The target is a DRBM domain-containing protein from Erysiphe, possibly just one domain of it: MGVKQGKLRDLCFRRQWALPKYSVAPCYSGFICTLAVAGQEFSGLWAETDEEAKENAAEKALKDLV

The starting binder is an antibody Fv: VH: EVKLQESGPGLVAPSQSLSITCTVSGFSLTSYAVNWVRQPPGKGLEWLGMIRTDGSTDYNSALKSRLSISKDNSKSQVFLKMNSLQTDDTARYYCAREKKTDQGRLIDYWGQGTSVTVSS VL: DIELTQSPASLAVSLGQRATISCRASKSLSLFGINFLFWYQQKPGQPPKLLIYLASNRASGVPDRFWGSGSGTDFTLNIHPVEEEDAATYYCQHLYEIPSTFGAGTKLEIK

The site centers on a target loop carrying Cys27, Tyr28 and Ser29. Around it lie strand residues such as Ala25, Ile32 and Thr34, and a second loop with Leu45, Trp46 and Glu48. I mark the antibody's heavy and light chains H: and L:, numbering each sequentially, and leave target residues unprefixed. Every structure and outcome here comes from a prediction model, so read the effects on binding as plausible guesses that nobody has measured. Each trial builds on the baseline, meaning the best design up to that point.

Trial 1 changes L: leucine 31 to isoleucine and L: leucine 95 to phenylalanine. L:Leu31, in CDR-L1, rests against Ala25 and Cys27, and L:Leu95, in CDR-L3, against Tyr28. By the model, the pair is about as likely to bind as the start, which remains the baseline. L:Ile31 keeps only Cys27, L:Phe95 still meets Tyr28, and the hydrogen bond to Tyr28 passes from H:Trp47 to H:Glu98. Both positions stay hydrophobic, which may be why so little changes overall.

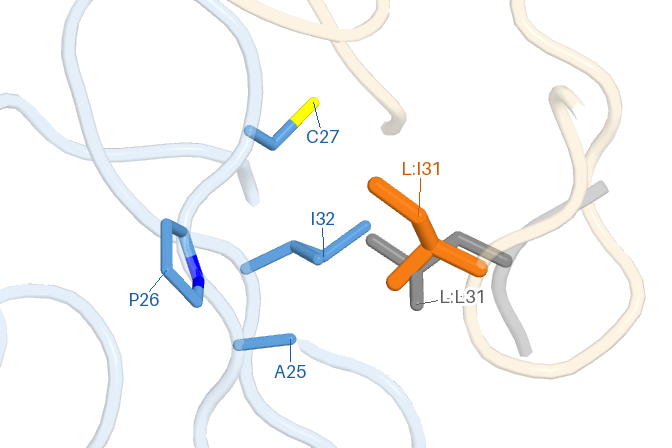
L: leucine 31 to isoleucine near Ala25, Cys27 and Ile32, with the old side chain gray, the new one orange and target residues blue. Each close-up shows one of several predicted models, with close polar atoms joined by dashes; a bond that most other predictions lack is treated as absent in the text.

Trial 2 combines H: threonine 101 to isoleucine with L: phenylalanine 36 to glutamine. H:Thr101, in CDR-H3, only grazes Trp46, while L:Phe36, in CDR-L1, covers Cys27 and Ile32. The model finds this design far more likely to bind, and it becomes the baseline. L:Gln36 keeps the Cys27 contact, and H:Ile101 makes a backbone-to-backbone hydrogen bond with Trp46. Next door, H:Asp102 gains a hydrogen bond to the Leu45 backbone and a salt bridge with Lys60. CDR-H3 seems to settle better against the target, though neither swap can be credited alone.

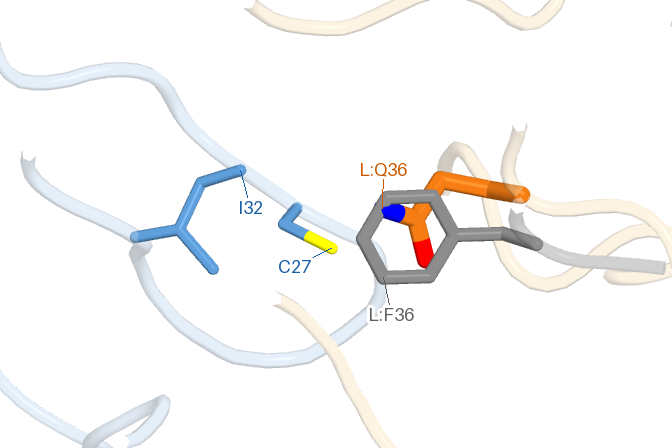
L: phenylalanine 36 to glutamine, beside Cys27 and Ile32.

Trial 3 takes L: glutamine 36 to leucine, at the position touching Cys27. Binding becomes less likely in the model, so the glutamine stays. Leucine reaches Cys27 too, but the backbone bond with Trp46 shifts from H:Ile101 to H:Asp102, and H:Lys100 leaves Leu45. Perhaps a polar side chain here suits the placement of CDR-H3 better than a greasy one.

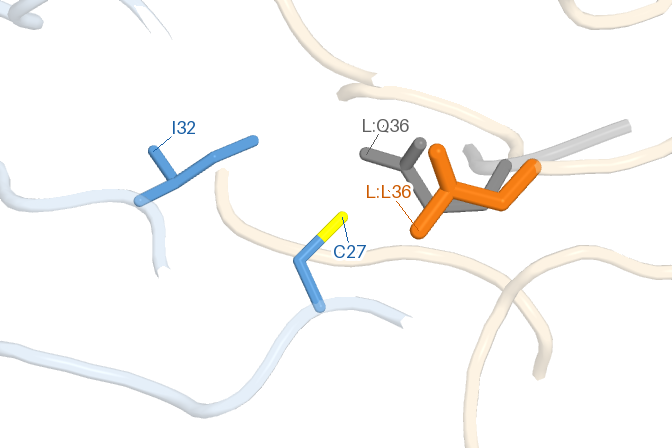
L: glutamine 36 to leucine, with Cys27 and Ile32.

In trial 4 the swaps are L: phenylalanine 32 to leucine and L: tyrosine 96 to phenylalanine. L:Phe32, in CDR-L1, lies across Ser23, Val24, Ala25, Ile32 and Thr34, and L:Tyr96, in CDR-L3, bonds backbone to backbone with Tyr28. This version is less likely to bind, by the model, and is dropped. The backbone bond survives, as it needs no hydroxyl, and L:Leu32 trades Val24 for Cys33. Leucine may cover the strands less well than a flat ring, but this trial cannot separate the two swaps.

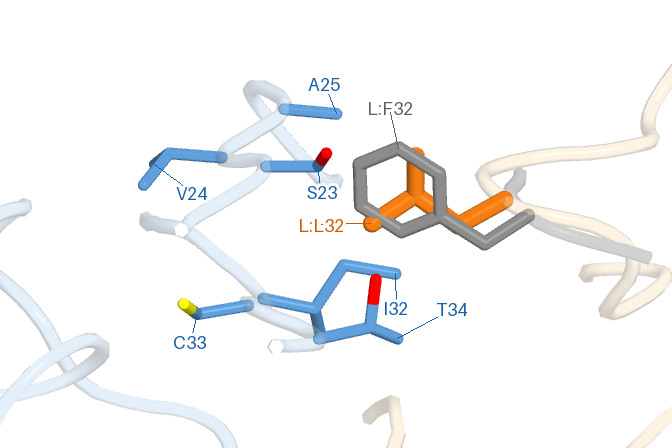
L: phenylalanine 32 to leucine, over Ser23, Val24, Ala25, Ile32, Cys33 and Thr34.

Trial 5 turns H: arginine 105 to tyrosine. This CDR-H3 arginine leans on both Tyr28 and Trp46. The model rates the result far less likely to bind, and the baseline stands. It cannot place the antibody with any certainty, so there are no new contacts to read. My guess is that a broad, rigid ring fits poorly beside those two aromatics.

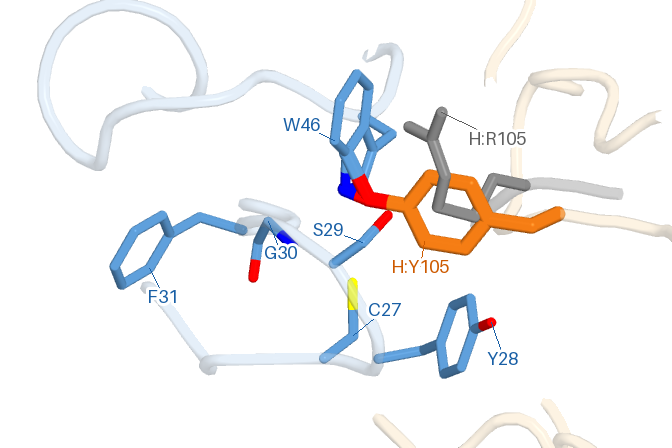
H: arginine 105 to tyrosine, near Tyr28, Ser29 and Trp46.

Trial 6 tries L: phenylalanine 32 to leucine by itself, replacing the ring that spans the target's strands. Predicted binding is less likely than for the baseline, so the phenylalanine is kept. Leucine touches everything the ring did, plus Cys33, yet across the interface H:Arg52 and H:Thr53 lose contacts with Glu48. The ring may help set the angle of the whole Fv. This swap could by itself account for the loss in trial 4.

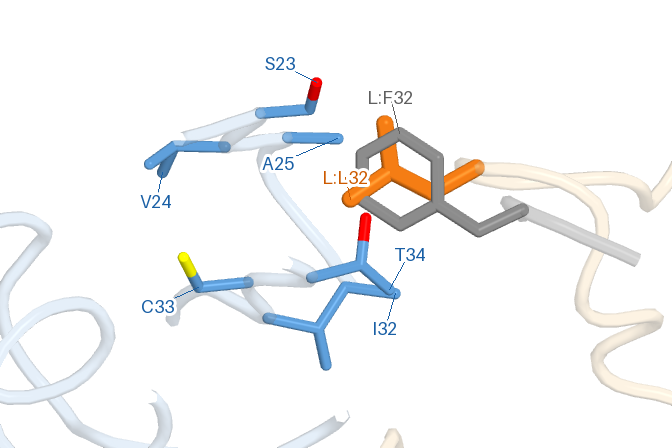
L: phenylalanine 32 to leucine, with Ser23 through Ala25 and Ile32 through Thr34.

Trial 7 shortens L: glutamate 97 to aspartate, at a CDR-L3 position that just brushes Tyr28. The modelled chance of binding is essentially unchanged, and so is the baseline. Aspartate keeps the charge and is just as peripheral, so the target probably has little to notice.

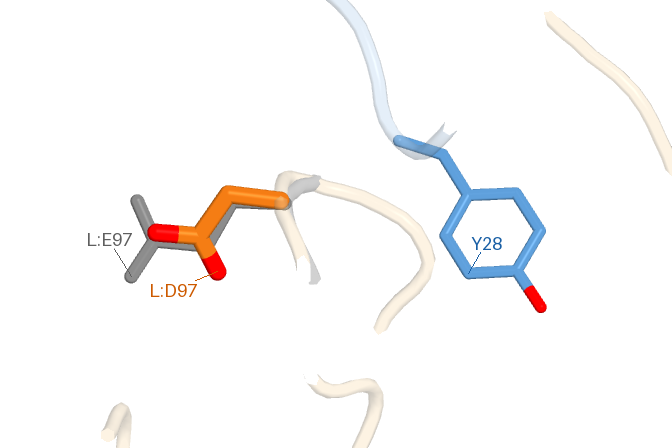
L: glutamate 97 to aspartate, near Tyr28.

Trial 8 is H: asparagine 35 to valine, in CDR-H1, where the asparagine hydrogen-bonds to Tyr28. By the model, this design is more likely to bind, and it takes over as the baseline. Valine hardly reaches Tyr28, but H:Glu98 now bonds to that tyrosine in place of Ser29. A carboxylate is a strong acceptor for a tyrosine hydroxyl, so removing the asparagine may free Tyr28 for a better partner. That bond also appeared in trial 1 with no net gain, so it may not be the whole explanation.

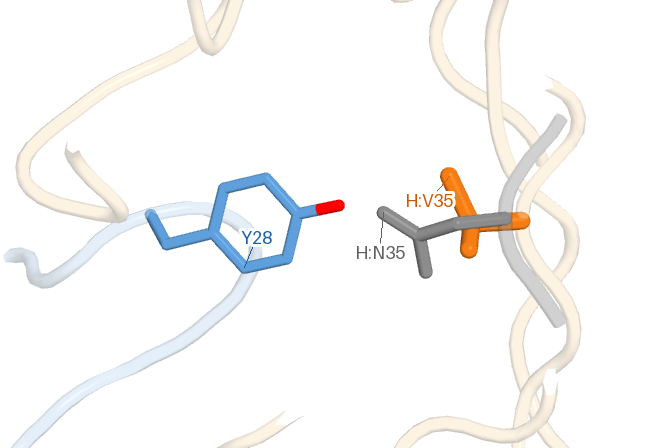
H: asparagine 35 to valine, next to Tyr28.

Trial 9 pairs H: arginine 105 to lysine with L: leucine 95 to tyrosine. Both original residues touch Tyr28, and the arginine also touches Trp46. The model sees this one as neither more nor less likely to bind, and neither swap is carried forward. The new residues keep the same partners. Lysine offers a flexible, positively charged chain much as arginine does, and L:95 again appears to have room for a ring.

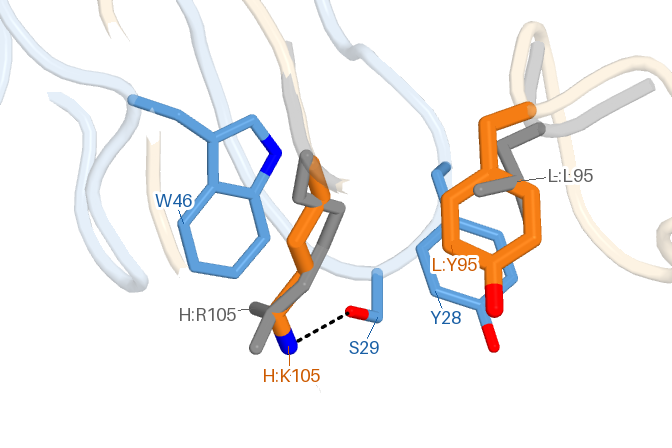
H: arginine 105 to lysine and L: leucine 95 to tyrosine, around Tyr28, Ser29 and Trp46.

Trial 10 changes H: glutamate 98 to valine and L: leucine 95 to isoleucine. Both sit against Tyr28, with the CDR-H3 glutamate also hydrogen-bonded to it. Together the swaps make binding far less likely in the model, and both are discarded. No reliable arrangement of the complex emerges. Valine cannot supply the hydrogen bond, which makes it my main suspect, but isoleucine's branching near the backbone could also disturb the pocket.

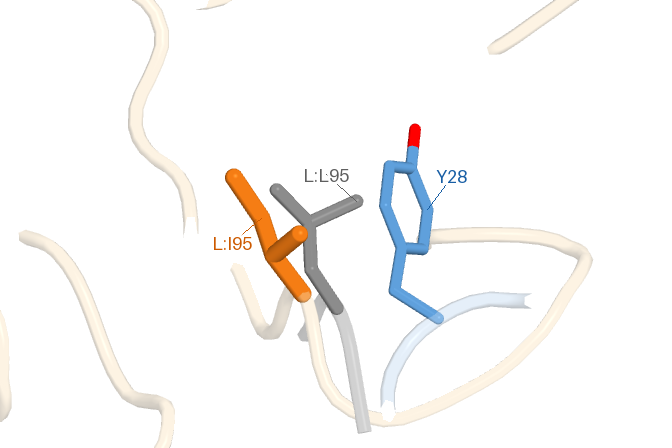
L: leucine 95 to isoleucine, beside Tyr28.

Trial 11 swaps H: arginine 105 to leucine, again at the position contacting Tyr28 and Trp46. The design comes out more likely to bind, by the model, and is the new baseline. Leucine touches the same residues, so the contacts alone don't explain the gain. Plausibly this spot wants aliphatic carbon against the rings. Arginine and lysine supply that with a charge attached, leucine supplies it without one, and tyrosine has the wrong shape.

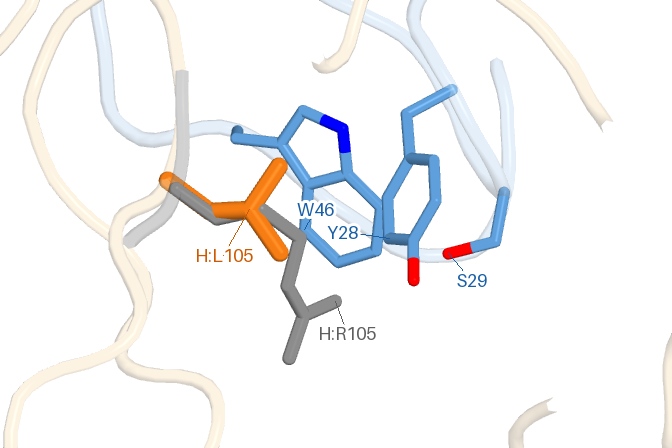
H: arginine 105 to leucine, among Tyr28, Ser29 and Trp46.

Trial 12 trims H: methionine 50 to valine, in CDR-H2, where the methionine rests on Ser29. The model's odds of binding stay about level, and the baseline keeps its methionine. The shorter valine only skims Tyr28 and Ser29, which suggests that the original contact contributes little.

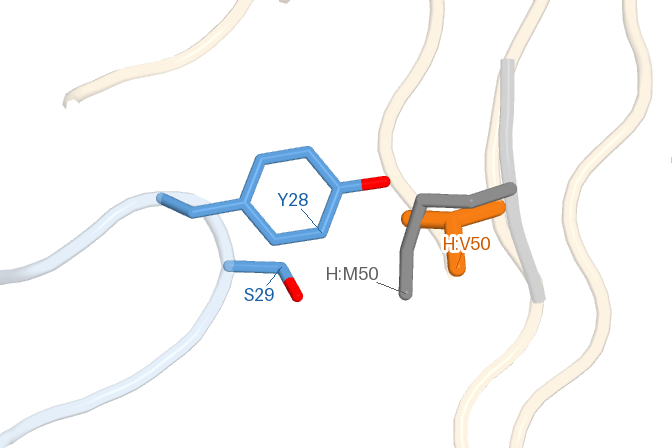
H: methionine 50 to valine, near Tyr28 and Ser29.

Trial 13 brings H: isoleucine 101 to leucine and L: glutamine 36 to tryptophan. The isoleucine holds the backbone bond with Trp46, and the glutamine touches Cys27. This combination is far less likely to bind, the model says, so it is set aside. L:Trp36 spreads over Cys27, Ile32 and Trp46, but H:Leu101 loses the backbone bond and merely grazes Leu45. H:Asp102 also lets go of Ser43 and Gly44, which it contacts in the baseline. The big indole may crowd CDR-H3 out of place, although the leucine could share the blame.

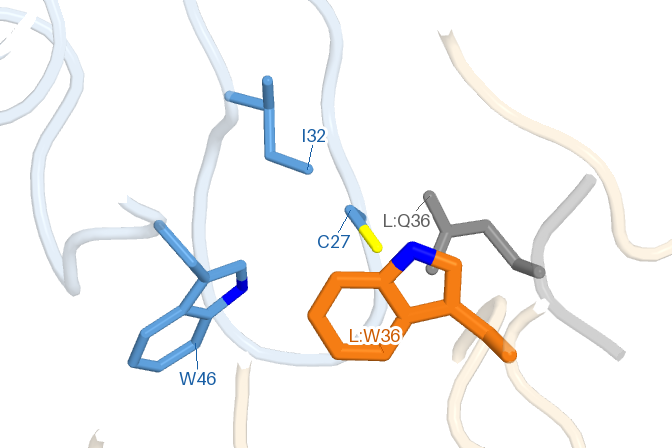
L: glutamine 36 to tryptophan, with Cys27, Ile32 and Trp46.

Trial 14 makes two heavy-chain swaps, H: aspartate 58 to tryptophan and H: lysine 100 to glutamate. The aspartate, in CDR-H2, scarcely meets Ser29, while the lysine, in CDR-H3, lies along Trp46 and forms a salt bridge with Glu52. The modelled likelihood of binding falls, and the baseline holds. H:Trp58 gains contact with Ser29, and H:Arg52 picks up a salt bridge with Glu48. H:Glu100 still touches Trp46, but it loses the Glu52 bridge and puts a negative charge near Glu48. Reversing the charge at this acidic patch is the likelier cause, though it is not tested alone.

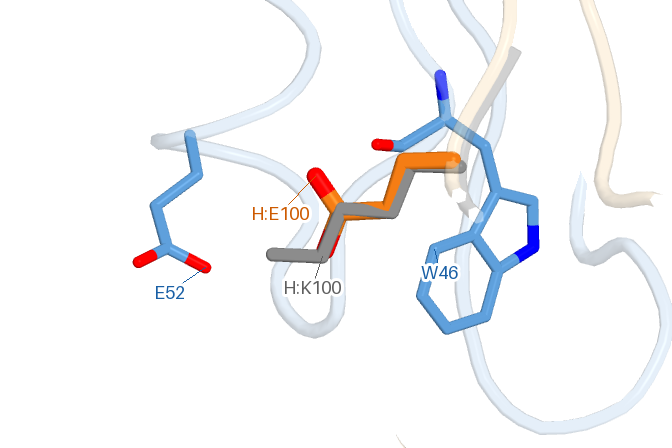
H: lysine 100 to glutamate, near Trp46 and Glu52.

Trial 15 takes H: aspartate 54 to histidine, replacing a CDR-H2 acid that sits near the similarly charged Glu48. By the model, binding is roughly as likely as before, and the swap is not adopted. Histidine touches Glu48 and hydrogen-bonds to it, but H:Lys100 loses its salt bridge with Glu52. The gain and the loss may simply cancel.

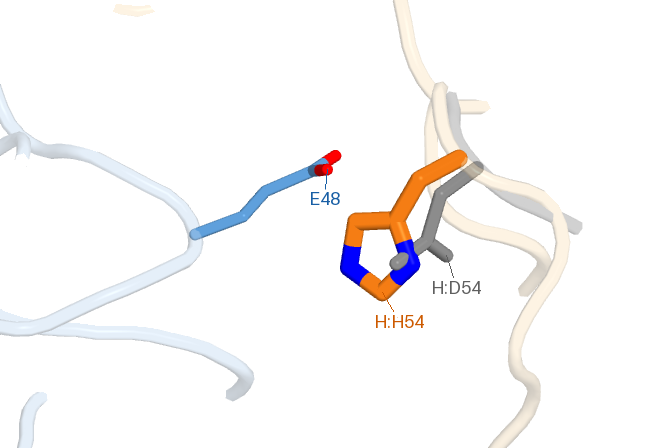
H: aspartate 54 to histidine, beside Glu48.

Trial 16 changes L: isoleucine 98 to proline, in CDR-L3, where the isoleucine contacts Tyr28 and Ser29. It makes no real difference to how likely the model finds binding, so the isoleucine remains. Proline gives up Ser29 but still offers Tyr28 a nonpolar surface, which seems to be enough.

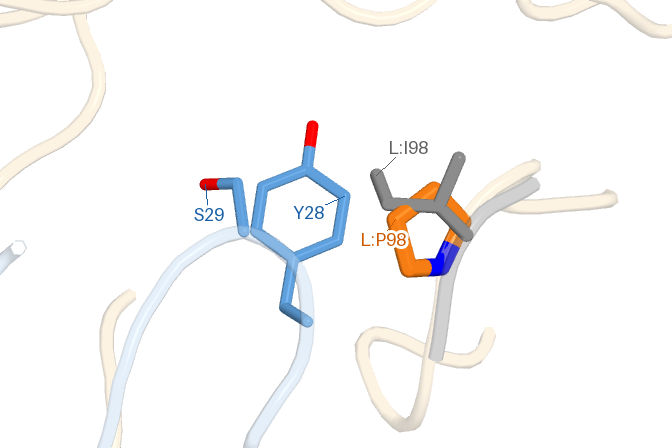
L: isoleucine 98 to proline, with Tyr28 and Ser29.

Trial 17 turns L: leucine 95 to aspartate, right against Tyr28. The design is far less likely to bind, by the model, and the leucine stays. Aspartate still touches Tyr28, while H:Asp102 loses its hold on Ser43 and Gly44. Burying a charge beside the ring is probably costly, which fits the tolerance of phenylalanine and tyrosine here in the paired trials.

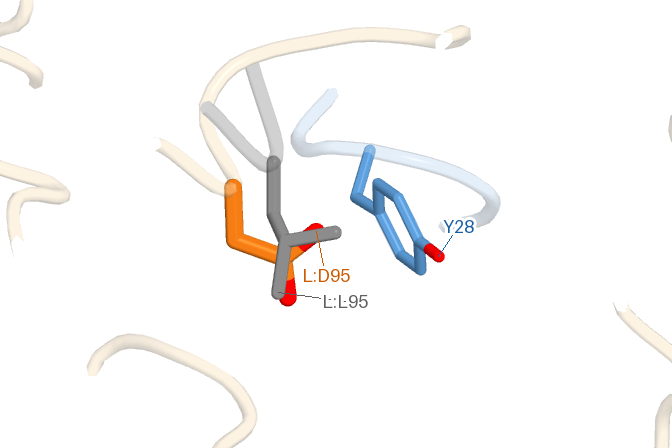
L: leucine 95 to aspartate, next to Tyr28.

The best design overall is the one from trial 11, which carries H:Val35, H:Ile101, H:Leu105 and L:Gln36. The model is confident in its interface and finds it far more likely to bind than the start.

Its sequence is: VH: EVKLQESGPGLVAPSQSLSITCTVSGFSLTSYAVVWVRQPPGKGLEWLGMIRTDGSTDYNSALKSRLSISKDNSKSQVFLKMNSLQTDDTARYYCAREKKIDQGLLIDYWGQGTSVTVSS VL: DIELTQSPASLAVSLGQRATISCRASKSLSLFGINQLFWYQQKPGQPPKLLIYLASNRASGVPDRFWGSGSGTDFTLNIHPVEEEDAATYYCQHLYEIPSTFGAGTKLEIK

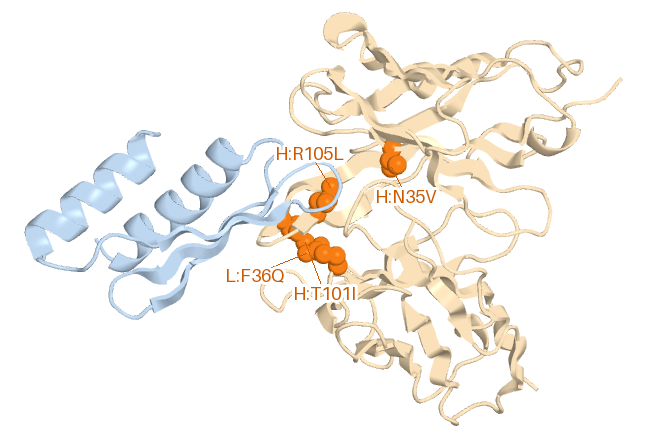
The whole final complex, with the target pale blue, the binder pale orange and the side chains that differ from the start as orange spheres.

So what does this target want? The predictions favor an uncharged, largely hydrophobic wall against Tyr28, with leucine or a ring at L:95 and leucine at H:105, which also reaches Trp46. They favor H:Glu98 and H:Trp47 as the tyrosine's hydrogen-bond partners, a small nonpolar residue at H:35, and a backbone bond from L:96.

On one flank, they favor phenylalanine at L:32 over the strands. On the other, they favor CDR-H3 lying along Ser43 to Trp46, as it does with H:Ile101 and L:Gln36 together. There H:Lys100 pairs with Glu52 and H:Asp102 with Lys60, while H:Arg52 and H:Thr53 hold Ser29 and Glu48. Positions H:50, H:54, L:97 and L:98 tolerate the swaps tried.

The model argues against aspartate at L:95, tyrosine at H:105, and leucine at L:32 or L:36. On the weaker evidence of paired swaps, it also argues against tryptophan at L:36, an acid at H:100 and the loss of H:Glu98. A side chain that touches more of the target is no bargain in these predictions if contacts elsewhere come loose.